Fitting an Antibody to an Acidic Face of a Halobacterial Protein

The target is a Halobacterial output domain-containing protein from Halobacteria, and the sequence used may be only one domain of it. The binder is an antibody Fv, a heavy-chain and a light-chain variable domain, with each chain numbered sequentially from its first residue. Everything below, the structures as well as the effects on binding, was calculated by computer and never measured at the bench.

Target sequence: MTKTDVVTSVVKAVAAQDGVEPAELDLLYEYIDPEILENLCDQEKGDWNFTFQYSDHQVTLTHEGQIFVDGVLHTTSVSTTGE

Starting design: VH: EVQLQESGPSLVKPSQTLSLTCSVTGDSMTYNHWSWIRKFPGNKLEYMGYIYNEELIYYHPSLKSRISITRDTSKNQYYLQLNSVTTEDTATYYCASIQRPVWGAGTTVTVSS VL: DIVLTQSPATLSVTPGDSVSLSCRASQSVLNFLHWYQQKSHESPRLLIKYANELESGIPSRFSGSGSGTDFTLSINSVETEDFGMYFCQQEKKAPITFGGGTKLEIK

Computed backbone of the complex, before any changes:
């Protein structure tokens, strides 16, 4: 219950960038397997950034739990097992 | 093997609430868009909505004022409530994950006085 | 809403014939277009995903083509078990929509 789901966080970040509700966006699973994102965020070690396409946006996740949409930082709420 | 099964009443009176349950077996409910889809007489399919989790829920705009989709992960179930039904809500209702894909067998609900 | 228009509404054929079913979208759905078969008293069965990817367990006589707005489902040498309804479905943009269907029936 305390862990923020990475899929939810990504969808909300992109929705905020576009000024729309999360449910109005393209389905994330059409662009990336949600389990890949969850597995990445479960990593306990390393410095990493991961960039993928979601709709018309480039989304970057960092090991610190940050989410960038087209280079713009959004509020971090993703739990990571890394640093 | 993932299996979905719908349960609920087969007859509902106009103005009442239609409540259906989908039981999911063979996998957890995570990372899926658990959907309700209905098929009207005449073979028209309508995607009603999905739940991914409590913060990501989608409803078809024509149903938004009277639909609710919820889940209980401890029971591995998700639910449809459709308020204020009319005879035009008579349909076969399916629970499904089109992402997988997997569909339930469907349950026919008739709305009649 | 993205409208999917299927034609013909009904297609009457003899087993062994080859057929093509059309699905046209009111705006581009890229390749986010899927084909389902539904026989009487059964749930829909996915045949083709992403315009042209054959689903596991589906006979190779089924194939899909197209992108953007124009899509085709082809059945090479129709068999008796192929009769039923065929629907296209898009998931590029909410709301997710289905076509009105093509009924494939015996001549």
């Amino acid at each position: 219950m305390t862990k923020t789901d990475v899929v939810t966080s990504v969808v909300k970040a992109v929705a905020a960038q576009d000024g729309v509700e999360p449910a109005e966006l393209d389905l994330l699973y059409e662009y990336i397997d949600p389990e890949i994102l969850e597995n990445l965020c479960d990593q306990e070690k390393g410095d990493w950034n991961f960039t993928f396409q979601y709709s018309d946006h480039q989304v970057t996740l960092t090991h610190e739990g940050q989410i960038f949409v087209d280079g713009v930082l959004h509020t971090t709420s993703v739990s990571t097992t890394g640093e | 093997e993932v299996q979905l099964q719908e349960s609920g009443p087969s007859l509902v009176k106009p103005s009442q609430t239609l409540s259906l349950t989908c039981s999911v077996t063979g996998d957890s409910m995570t990372y899926n868009h658990w959907s309700w889809i209905r098929k009207f007489p005449g073979n028209k399919l309508e995607y009603m909505g999905y739940i991914y989790n409590e913060e990501l829920i989608y409803y078809h705009p024509s149903l938004k004022s009277r639909i609710s989709i919820t889940r209980d992960t401890s029971k591995n179930q998700y639910y449809l409530q459709l308020n204020s039904v009319t005879t035009e809500d008579t349909a076969t209702y399916y629970c499904a994950s089109i992402q997988r894909p997997v569909w339930g067998a469907g349950t026919t609900v008739t709305v009649s006085s | 809403d993205i409208v999917l228009t299927q034609s013909p509404a009904t297609l009457s054929v003899t087993p062994g014939d080859s057929v093509s079913l059309s699905c046209r979208a009111s705006q581009s759905v890229l390749n986010f277009l899927h084909w389902y078969q539904q026989k009487s008293h059964e749930s829909p069965r996915l045949l083709i995903k992403y315009a042209n990817e054959l689903e596991s367990g589906i006979p190779s006589r089924f194939s899909g083509s197209g992108s953007g707005t124009d899509f085709t489902l082809s059945i090479n040498s129709v068999e008796t078990e192929d009769f039923g309804m065929y629907f296209c479905q898009q998931e590029k943009k909410a709301p997710i929509t289905f076509g009105g269907g093509t009924k494939l029936e015996i001549k």

In the starting model the heavy chain covered two neighboring patches of the target. Its CDR-H2 lay along a helix: Y52 rested on V7, L56 on V11 and Y58 on A23, while N53 hydrogen-bonded to T8 and E55 formed a salt bridge with K12. Heavy-chain Y31 sat against E38, and H33 and Q99 both lay against Y29. The light chain held the other side. Its F32 and Y50 met E30, its K92 paired with D26, and its E91 touched Y29 but also sat near E30, a residue of the same negative charge. The target face therefore mixed greasy patches with many acids. Each step below changed one or two residues of the incumbent, the best design so far, and a variant replaced it only by ranking higher.

1. The swap was heavy-chain H33->Y, in CDR-H1. The variant ranked far higher than the starting design and became the incumbent. H33 had rested on the target's Y29; Y33 reached both Y29 and L27. Elsewhere, heavy-chain Y52 gained a hydrogen bond to E38. A likely reason is size, since tyrosine offers a larger aromatic surface than histidine to this greasy patch.

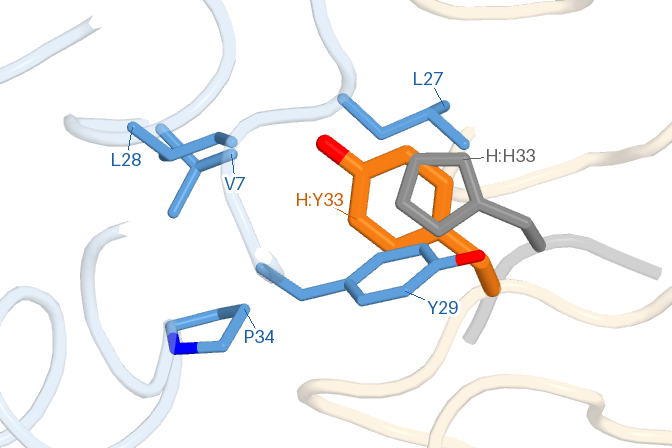
Heavy-chain H33->Y beside the target's V7, L27, L28, Y29 and P34, with the old side chain in gray, the new one in orange and the target in blue. Here and below, any dashes link polar atoms that lie close in one sampled model; some don't hold up in repeat predictions, and the text doesn't count them.

2. Two CDR-H2 swaps came together, heavy-chain Y52->N + Y58->T. The pair was predicted to diminish binding severely, and the incumbent stayed. Y52 had lain against V7 and P34 and hydrogen-bonded to E38, while Y58 had covered A23. The model could not place the variant reliably, so its new contacts cannot be read. Both swaps replaced a large aromatic ring with a small polar side chain, which probably left greasy surface uncovered, but the test does not say which loss mattered more.

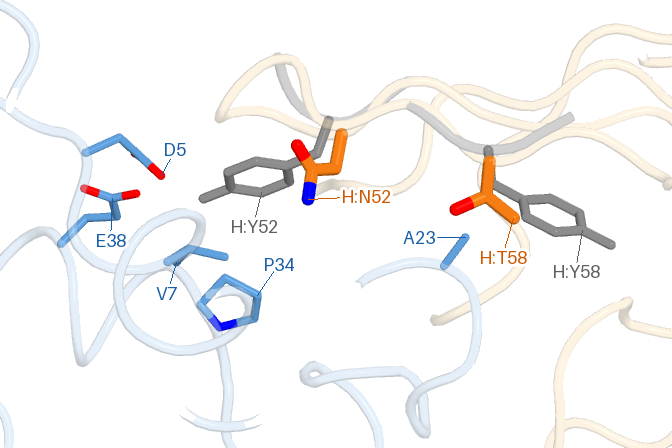
Heavy-chain Y52->N + Y58->T, laid onto the earlier design's pose, near the target's D5, V7, A23, P34 and E38.

3. This step paired heavy-chain Y31->I in CDR-H1 with Q99->N in CDR-H3. By the model, the variant was far less likely to bind, so neither swap was kept. I31 still touched E35 and E38, as Y31 had, and added P34; N99 stayed on Y29 as Q99 had. Heavy-chain Y52 lost its contact with P34. One plausible cause is polarity, because isoleucine set a purely greasy side chain beside two acids, though the swaps were not tested apart.

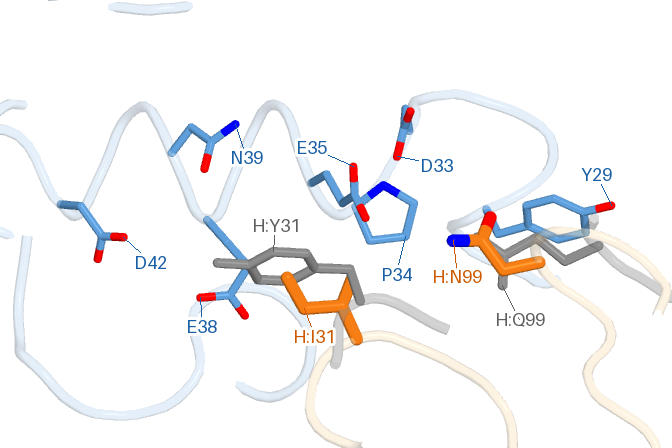
Heavy-chain Y31->I + Q99->N near the target's Y29, D33, P34, E35, E38, N39 and D42.

4. Here heavy-chain L56->F in CDR-H2 was joined by light-chain A94->G in CDR-L3. The pair ranked far lower than the incumbent, which was retained. F56 touched more of the target than L56 had, adding V7 and T8 to V11. G94, like A94 before it, only grazed the target. Heavy-chain Y33 lost its contact with L27. The added contacts did not bring a better result; perhaps the bulkier ring fitted poorly, but the pairing leaves that open.

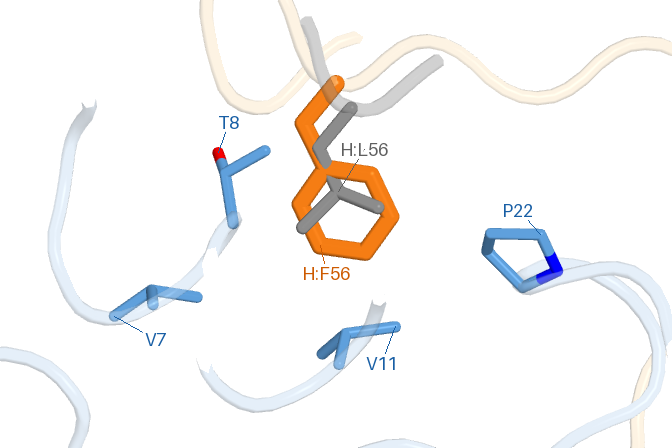
Heavy-chain L56->F near the target's V7, T8, V11 and P22.

5. The swaps were heavy-chain Q99->N + light-chain E91->S, one in each CDR3. Together they were predicted to boost binding, and both were carried forward in a new incumbent. N99 kept the contact with Y29. E91 had bonded to Y29 while crowding E30; S91 instead hydrogen-bonded to E30. Light-chain K92 gained a backbone-to-backbone hydrogen bond with L27, although heavy-chain Y33 and Y50 both lost contact with that residue. Removing a negative charge from beside E30 probably helped, but the share owed to each swap is unknown.

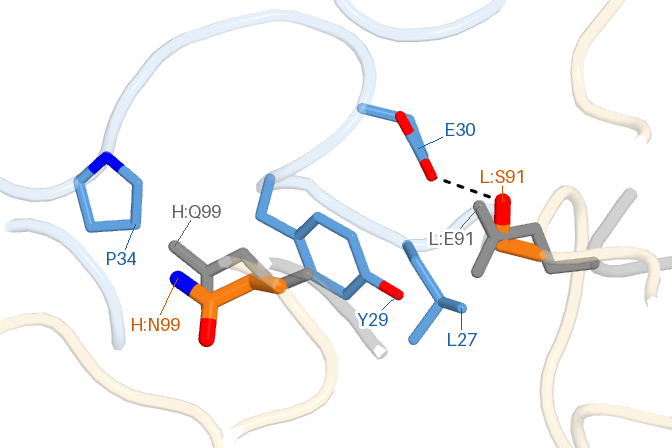
Light-chain E91->S + heavy-chain Q99->N near the target's L27, Y29, E30 and P34.

6. Heavy-chain Y52->A + N99->V came next. The variant was predicted to weaken binding greatly, and the incumbent stood. Y52 had rested on V7 and P34 and hydrogen-bonded to E38; A52 made no lasting contact with the target. V99 still lay against Y29, as N99 had. The likeliest explanation is that alanine is too small to replace the tyrosine, though the swap at 99 was never separated from it.

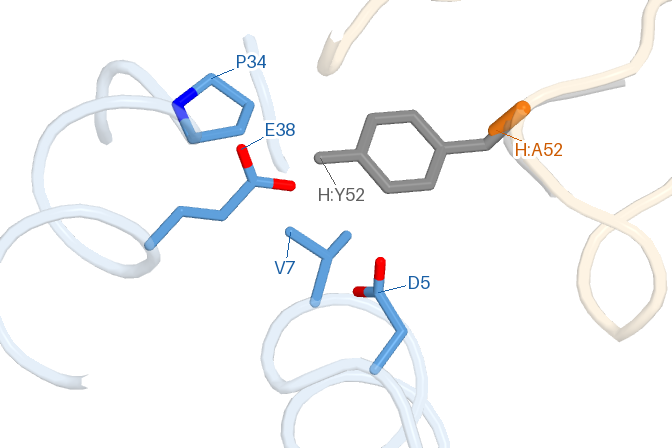
Heavy-chain Y52->A near the target's D5, V7, P34 and E38.

7. A single swap was made in CDR-L3, light-chain I96->T. It ranked lower than the incumbent and was dropped. I96 had packed against the target's L27, while T96 kept no steady contact. Because nothing else was changed, the loss can be assigned to this position. Threonine is smaller and more polar than isoleucine, which probably suits a leucine neighbor less well.

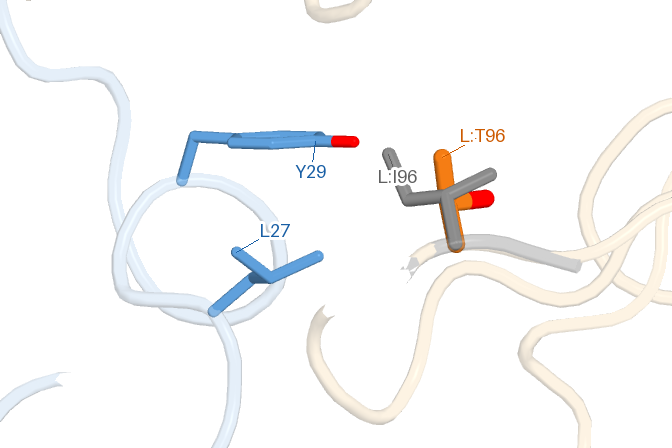
Light-chain I96->T near the target's L27 and Y29.

8. Heavy-chain Y33->P + L56->G altered CDR-H1 and CDR-H2 at once. The model rated this variant far less likely to bind, and the incumbent was unchanged. P33 still touched Y29, but G56 merely brushed T8 where L56 had covered T8 and V11. The damage spread: Y31 lost a hydrogen bond to N39, N53 lost its bond to T8, and Y58 came away from A23. Glycine has no side chain with which to cover V11, a probable part of the loss.

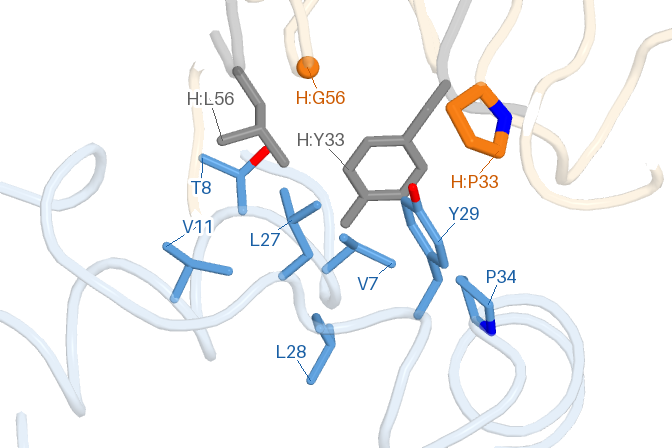
Heavy-chain Y33->P + L56->G near the target's V7, T8, V11, L27, L28, Y29 and P34.

9. Light-chain Y50->L, in CDR-L2, was tried alone. Its predicted binding was about level with the incumbent's, so the incumbent stayed and Y50 with it. Y50 had both packed against E30 and hydrogen-bonded to it, whereas L50 only skimmed that residue. The contacts alone would suggest a loss, and they do not explain why none was predicted.

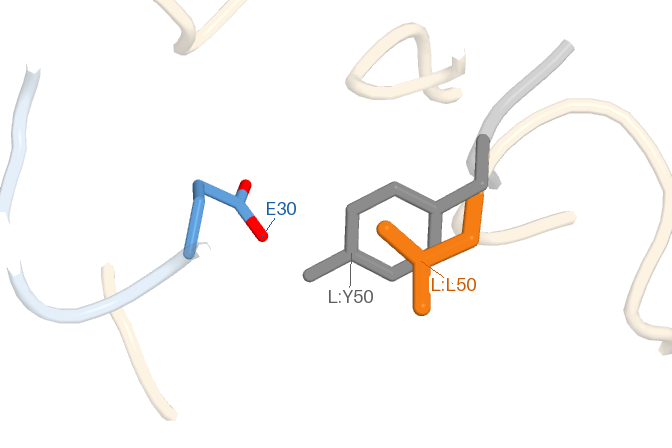
Light-chain Y50->L near the target's E30.

10. This variant combined heavy-chain Y52->S with light-chain H34->N. It ranked far lower, and neither swap was kept. S52 had no steady contact in place of Y52's hold on V7, P34 and E38. H34 had only skimmed E30, and N34 did not reach the target. Heavy-chain Y31 lost touch with E35 and N39, and I98 with Y29. Serine is polar but small, so the missing aromatic bulk is the more probable cause.

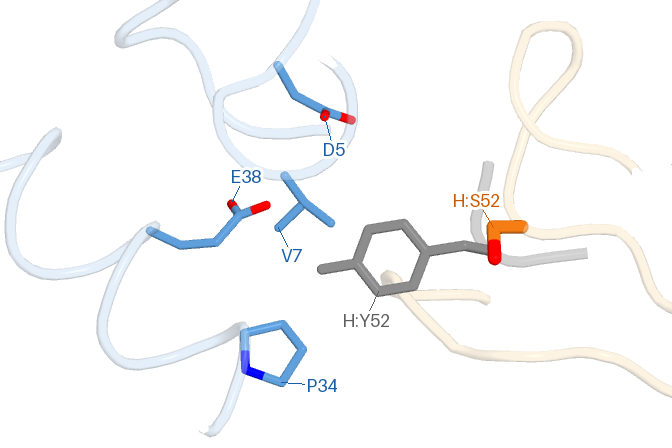
Heavy-chain Y52->S near the target's D5, V7, P34 and E38.

11. Heavy-chain Y52->A returned, this time with N99->Y. Binding was again predicted to be much weaker, and the incumbent held. Y99 gained a good deal, lying against Y29 and P34 and hydrogen-bonding to D33, while heavy-chain R100 formed salt bridges with D33 and E35. A52, however, lost all steady contact, and light-chain S91 no longer packed against E30. The new contacts evidently did not make up for the losses, and the missing tyrosine at 52 is the likely reason.

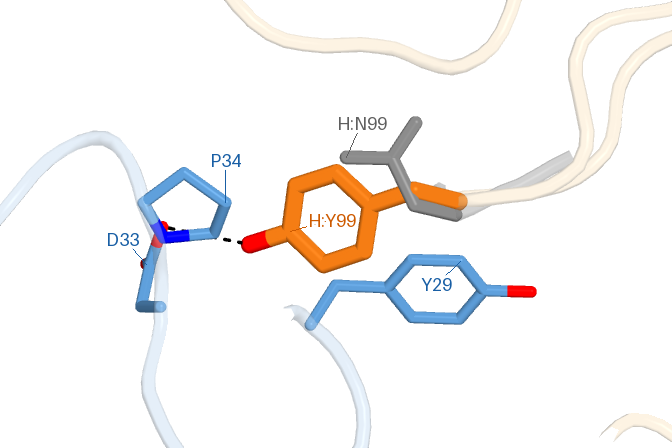
Heavy-chain N99->Y near the target's Y29, D33 and P34.

12. Two CDR-H1 swaps, heavy-chain Y31->M + Y33->H, were made together. The variant ranked far below the incumbent and was set aside. M31 still touched E35 and E38 but lost the hydrogen bond to N39, and H33 still met Y29. Heavy-chain Y52 lost both P34 and its bond to E38, and I98 left Y29. Methionine cannot offer the tyrosine's hydroxyl to this polar surroundings, one possible factor; the return to histidine at 33 may be another.

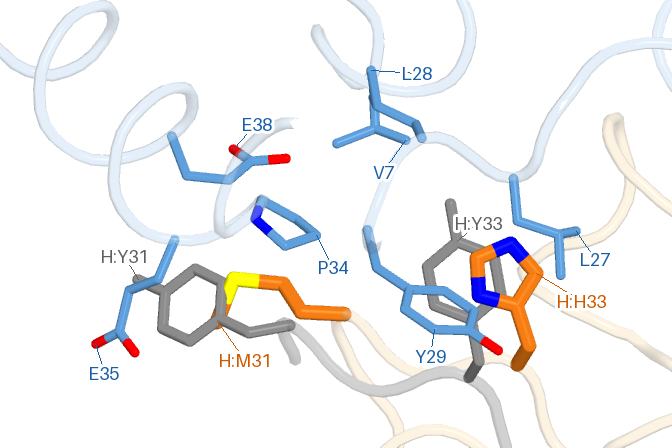
Heavy-chain Y31->M + Y33->H near the target's V7, L27, L28, Y29, P34, E35 and E38.

13. Heavy-chain Y33->L was made on its own. It was predicted to diminish binding severely, and Y33 was retained. L33 still lay against Y29, but Y31 lost its hydrogen bond to N39 and Y52 its contact with P34. With no second swap to blame, the result points to position 33 itself. Leucine is greasy but has neither an aromatic ring nor a hydroxyl, and that is probably what was missed.

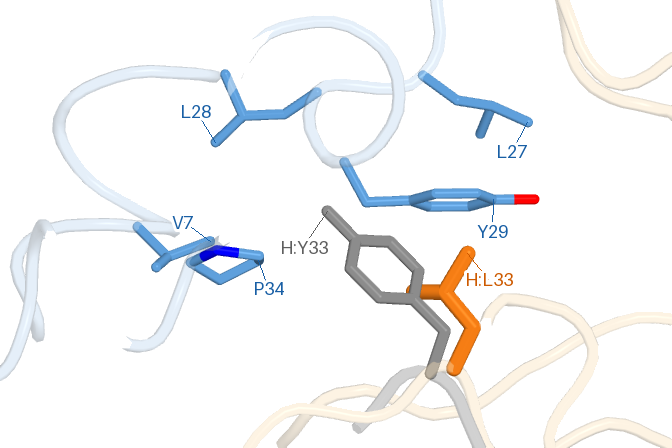
Heavy-chain Y33->L near the target's V7, L27, L28, Y29 and P34.

14. The swaps were heavy-chain Y33->I + E55->K. By the model this variant was far less likely to bind, and the incumbent remained. Y33 had rested on Y29, and E55 had formed a salt bridge with K12. No trustworthy placement of the variant was obtained, so its contacts are unknown. Lysine at 55 would bring a positive charge toward a positive K12, a likely penalty, though the loss of Y33 came with it.

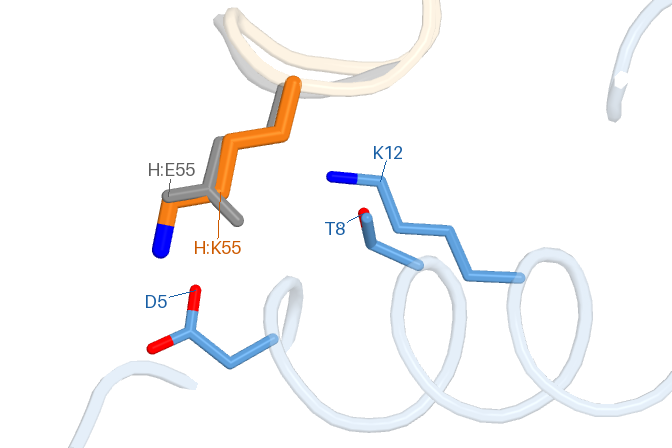
Heavy-chain E55->K near the target's D5, T8 and K12.

15. Heavy-chain Y31->S + I98->D changed CDR-H1 and CDR-H3. The pair ranked higher than the incumbent and replaced it, with both swaps carried forward. S31 kept only E35, giving up E38 and the hydrogen bond to N39, while D98 lay against Y29 as I98 had. N53 also lost a hydrogen bond to D5. The model thus favored a design with fewer listed contacts, which the contacts do not explain, and the two swaps were not separated.

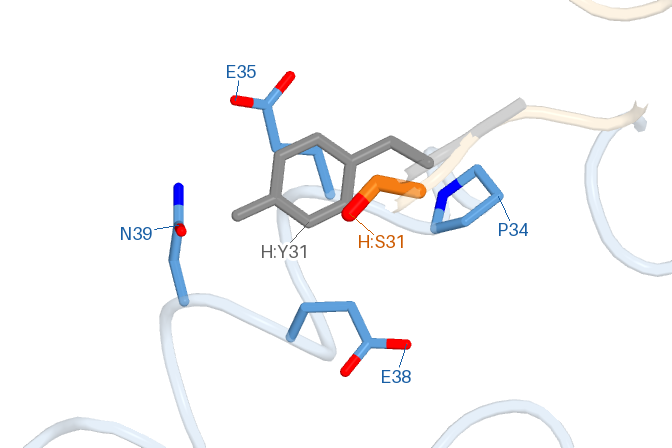
Heavy-chain Y31->S near the target's P34, E35, E38 and N39.

16. Light-chain K93->Y + I96->V were both in CDR-L3. The pair was predicted to weaken binding, and the incumbent stayed. The side chain of K93 had hydrogen-bonded to the backbone of E24 and packed against D26; Y93 held nothing steadily. V96 only skimmed L27, which I96 had covered. K92 stopped packing against D26, and a new hydrogen bond from H34 to E30 did not compensate. Losing a positive charge beside acidic D26 probably hurt, although the smaller V96 may have contributed.

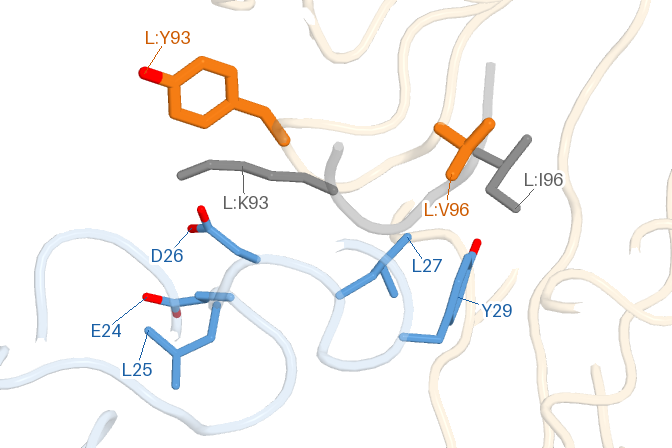
Light-chain K93->Y + I96->V near the target's E24, L25, D26, L27 and Y29.

The best design overall was therefore the one from step 15, which ranked far higher than the starting design. It carries heavy-chain Y31->S, H33->Y, I98->D and Q99->N, and light-chain E91->S.

Final design: VH: EVQLQESGPSLVKPSQTLSLTCSVTGDSMTSNYWSWIRKFPGNKLEYMGYIYNEELIYYHPSLKSRISITRDTSKNQYYLQLNSVTTEDTATYYCASDNRPVWGAGTTVTVSS VL: DIVLTQSPATLSVTPGDSVSLSCRASQSVLNFLHWYQQKSHESPRLLIKYANELESGIPSRFSGSGSGTDFTLSINSVETEDFGMYFCQQSKKAPITFGGGTKLEIK

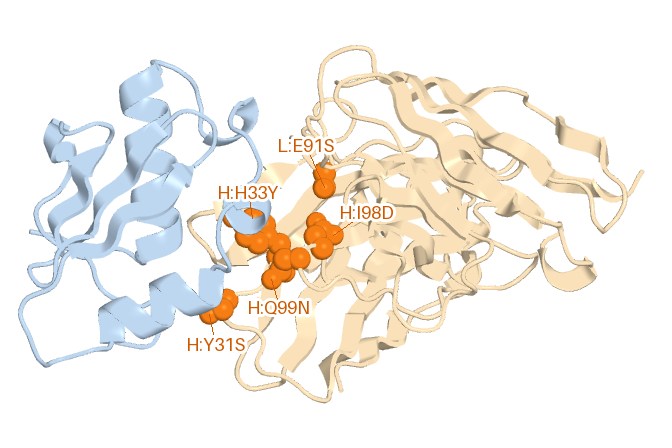
The whole final complex, with the target in pale blue, the binder in pale orange and the side chains that differ from the start as orange spheres.

What does this target want from a binder? The predictions most clearly favor tyrosine at heavy-chain 33, against Y29 and P34: it improved on histidine, and leucine alone was much worse. They also favor tyrosine at heavy-chain 52, which meets V7, P34 and E38. Asparagine, alanine and serine all fell far behind there, though always with a second swap. At heavy-chain 56, leucine over T8 and V11 outlasted phenylalanine and glycine, again in paired tests. On the light chain, I96 suits L27; threonine alone was worse, and valine lost in a pair.

The acids call for a different chemistry. The predictions favor keeping light-chain K92 and K93 near D26, and a small polar serine rather than glutamate at light-chain 91, beside E30. At heavy-chain 31, near E35, serine appeared in a winning pair while isoleucine and methionine appeared in losing ones, so a polar side chain looks the safer choice. An acid at heavy-chain 55 suits K12, and reversing its charge is best avoided, though that was tested only alongside a damaging change at 33. Asparagine at heavy-chain 99 and aspartate at 98 came in with winning pairs, so their own worth is unsettled. Light-chain 50 seems tolerant, with tyrosine and leucine about equal. Above all, the predictions advise against trading the central tyrosines for small side chains, and against judging a swap by its number of contacts alone.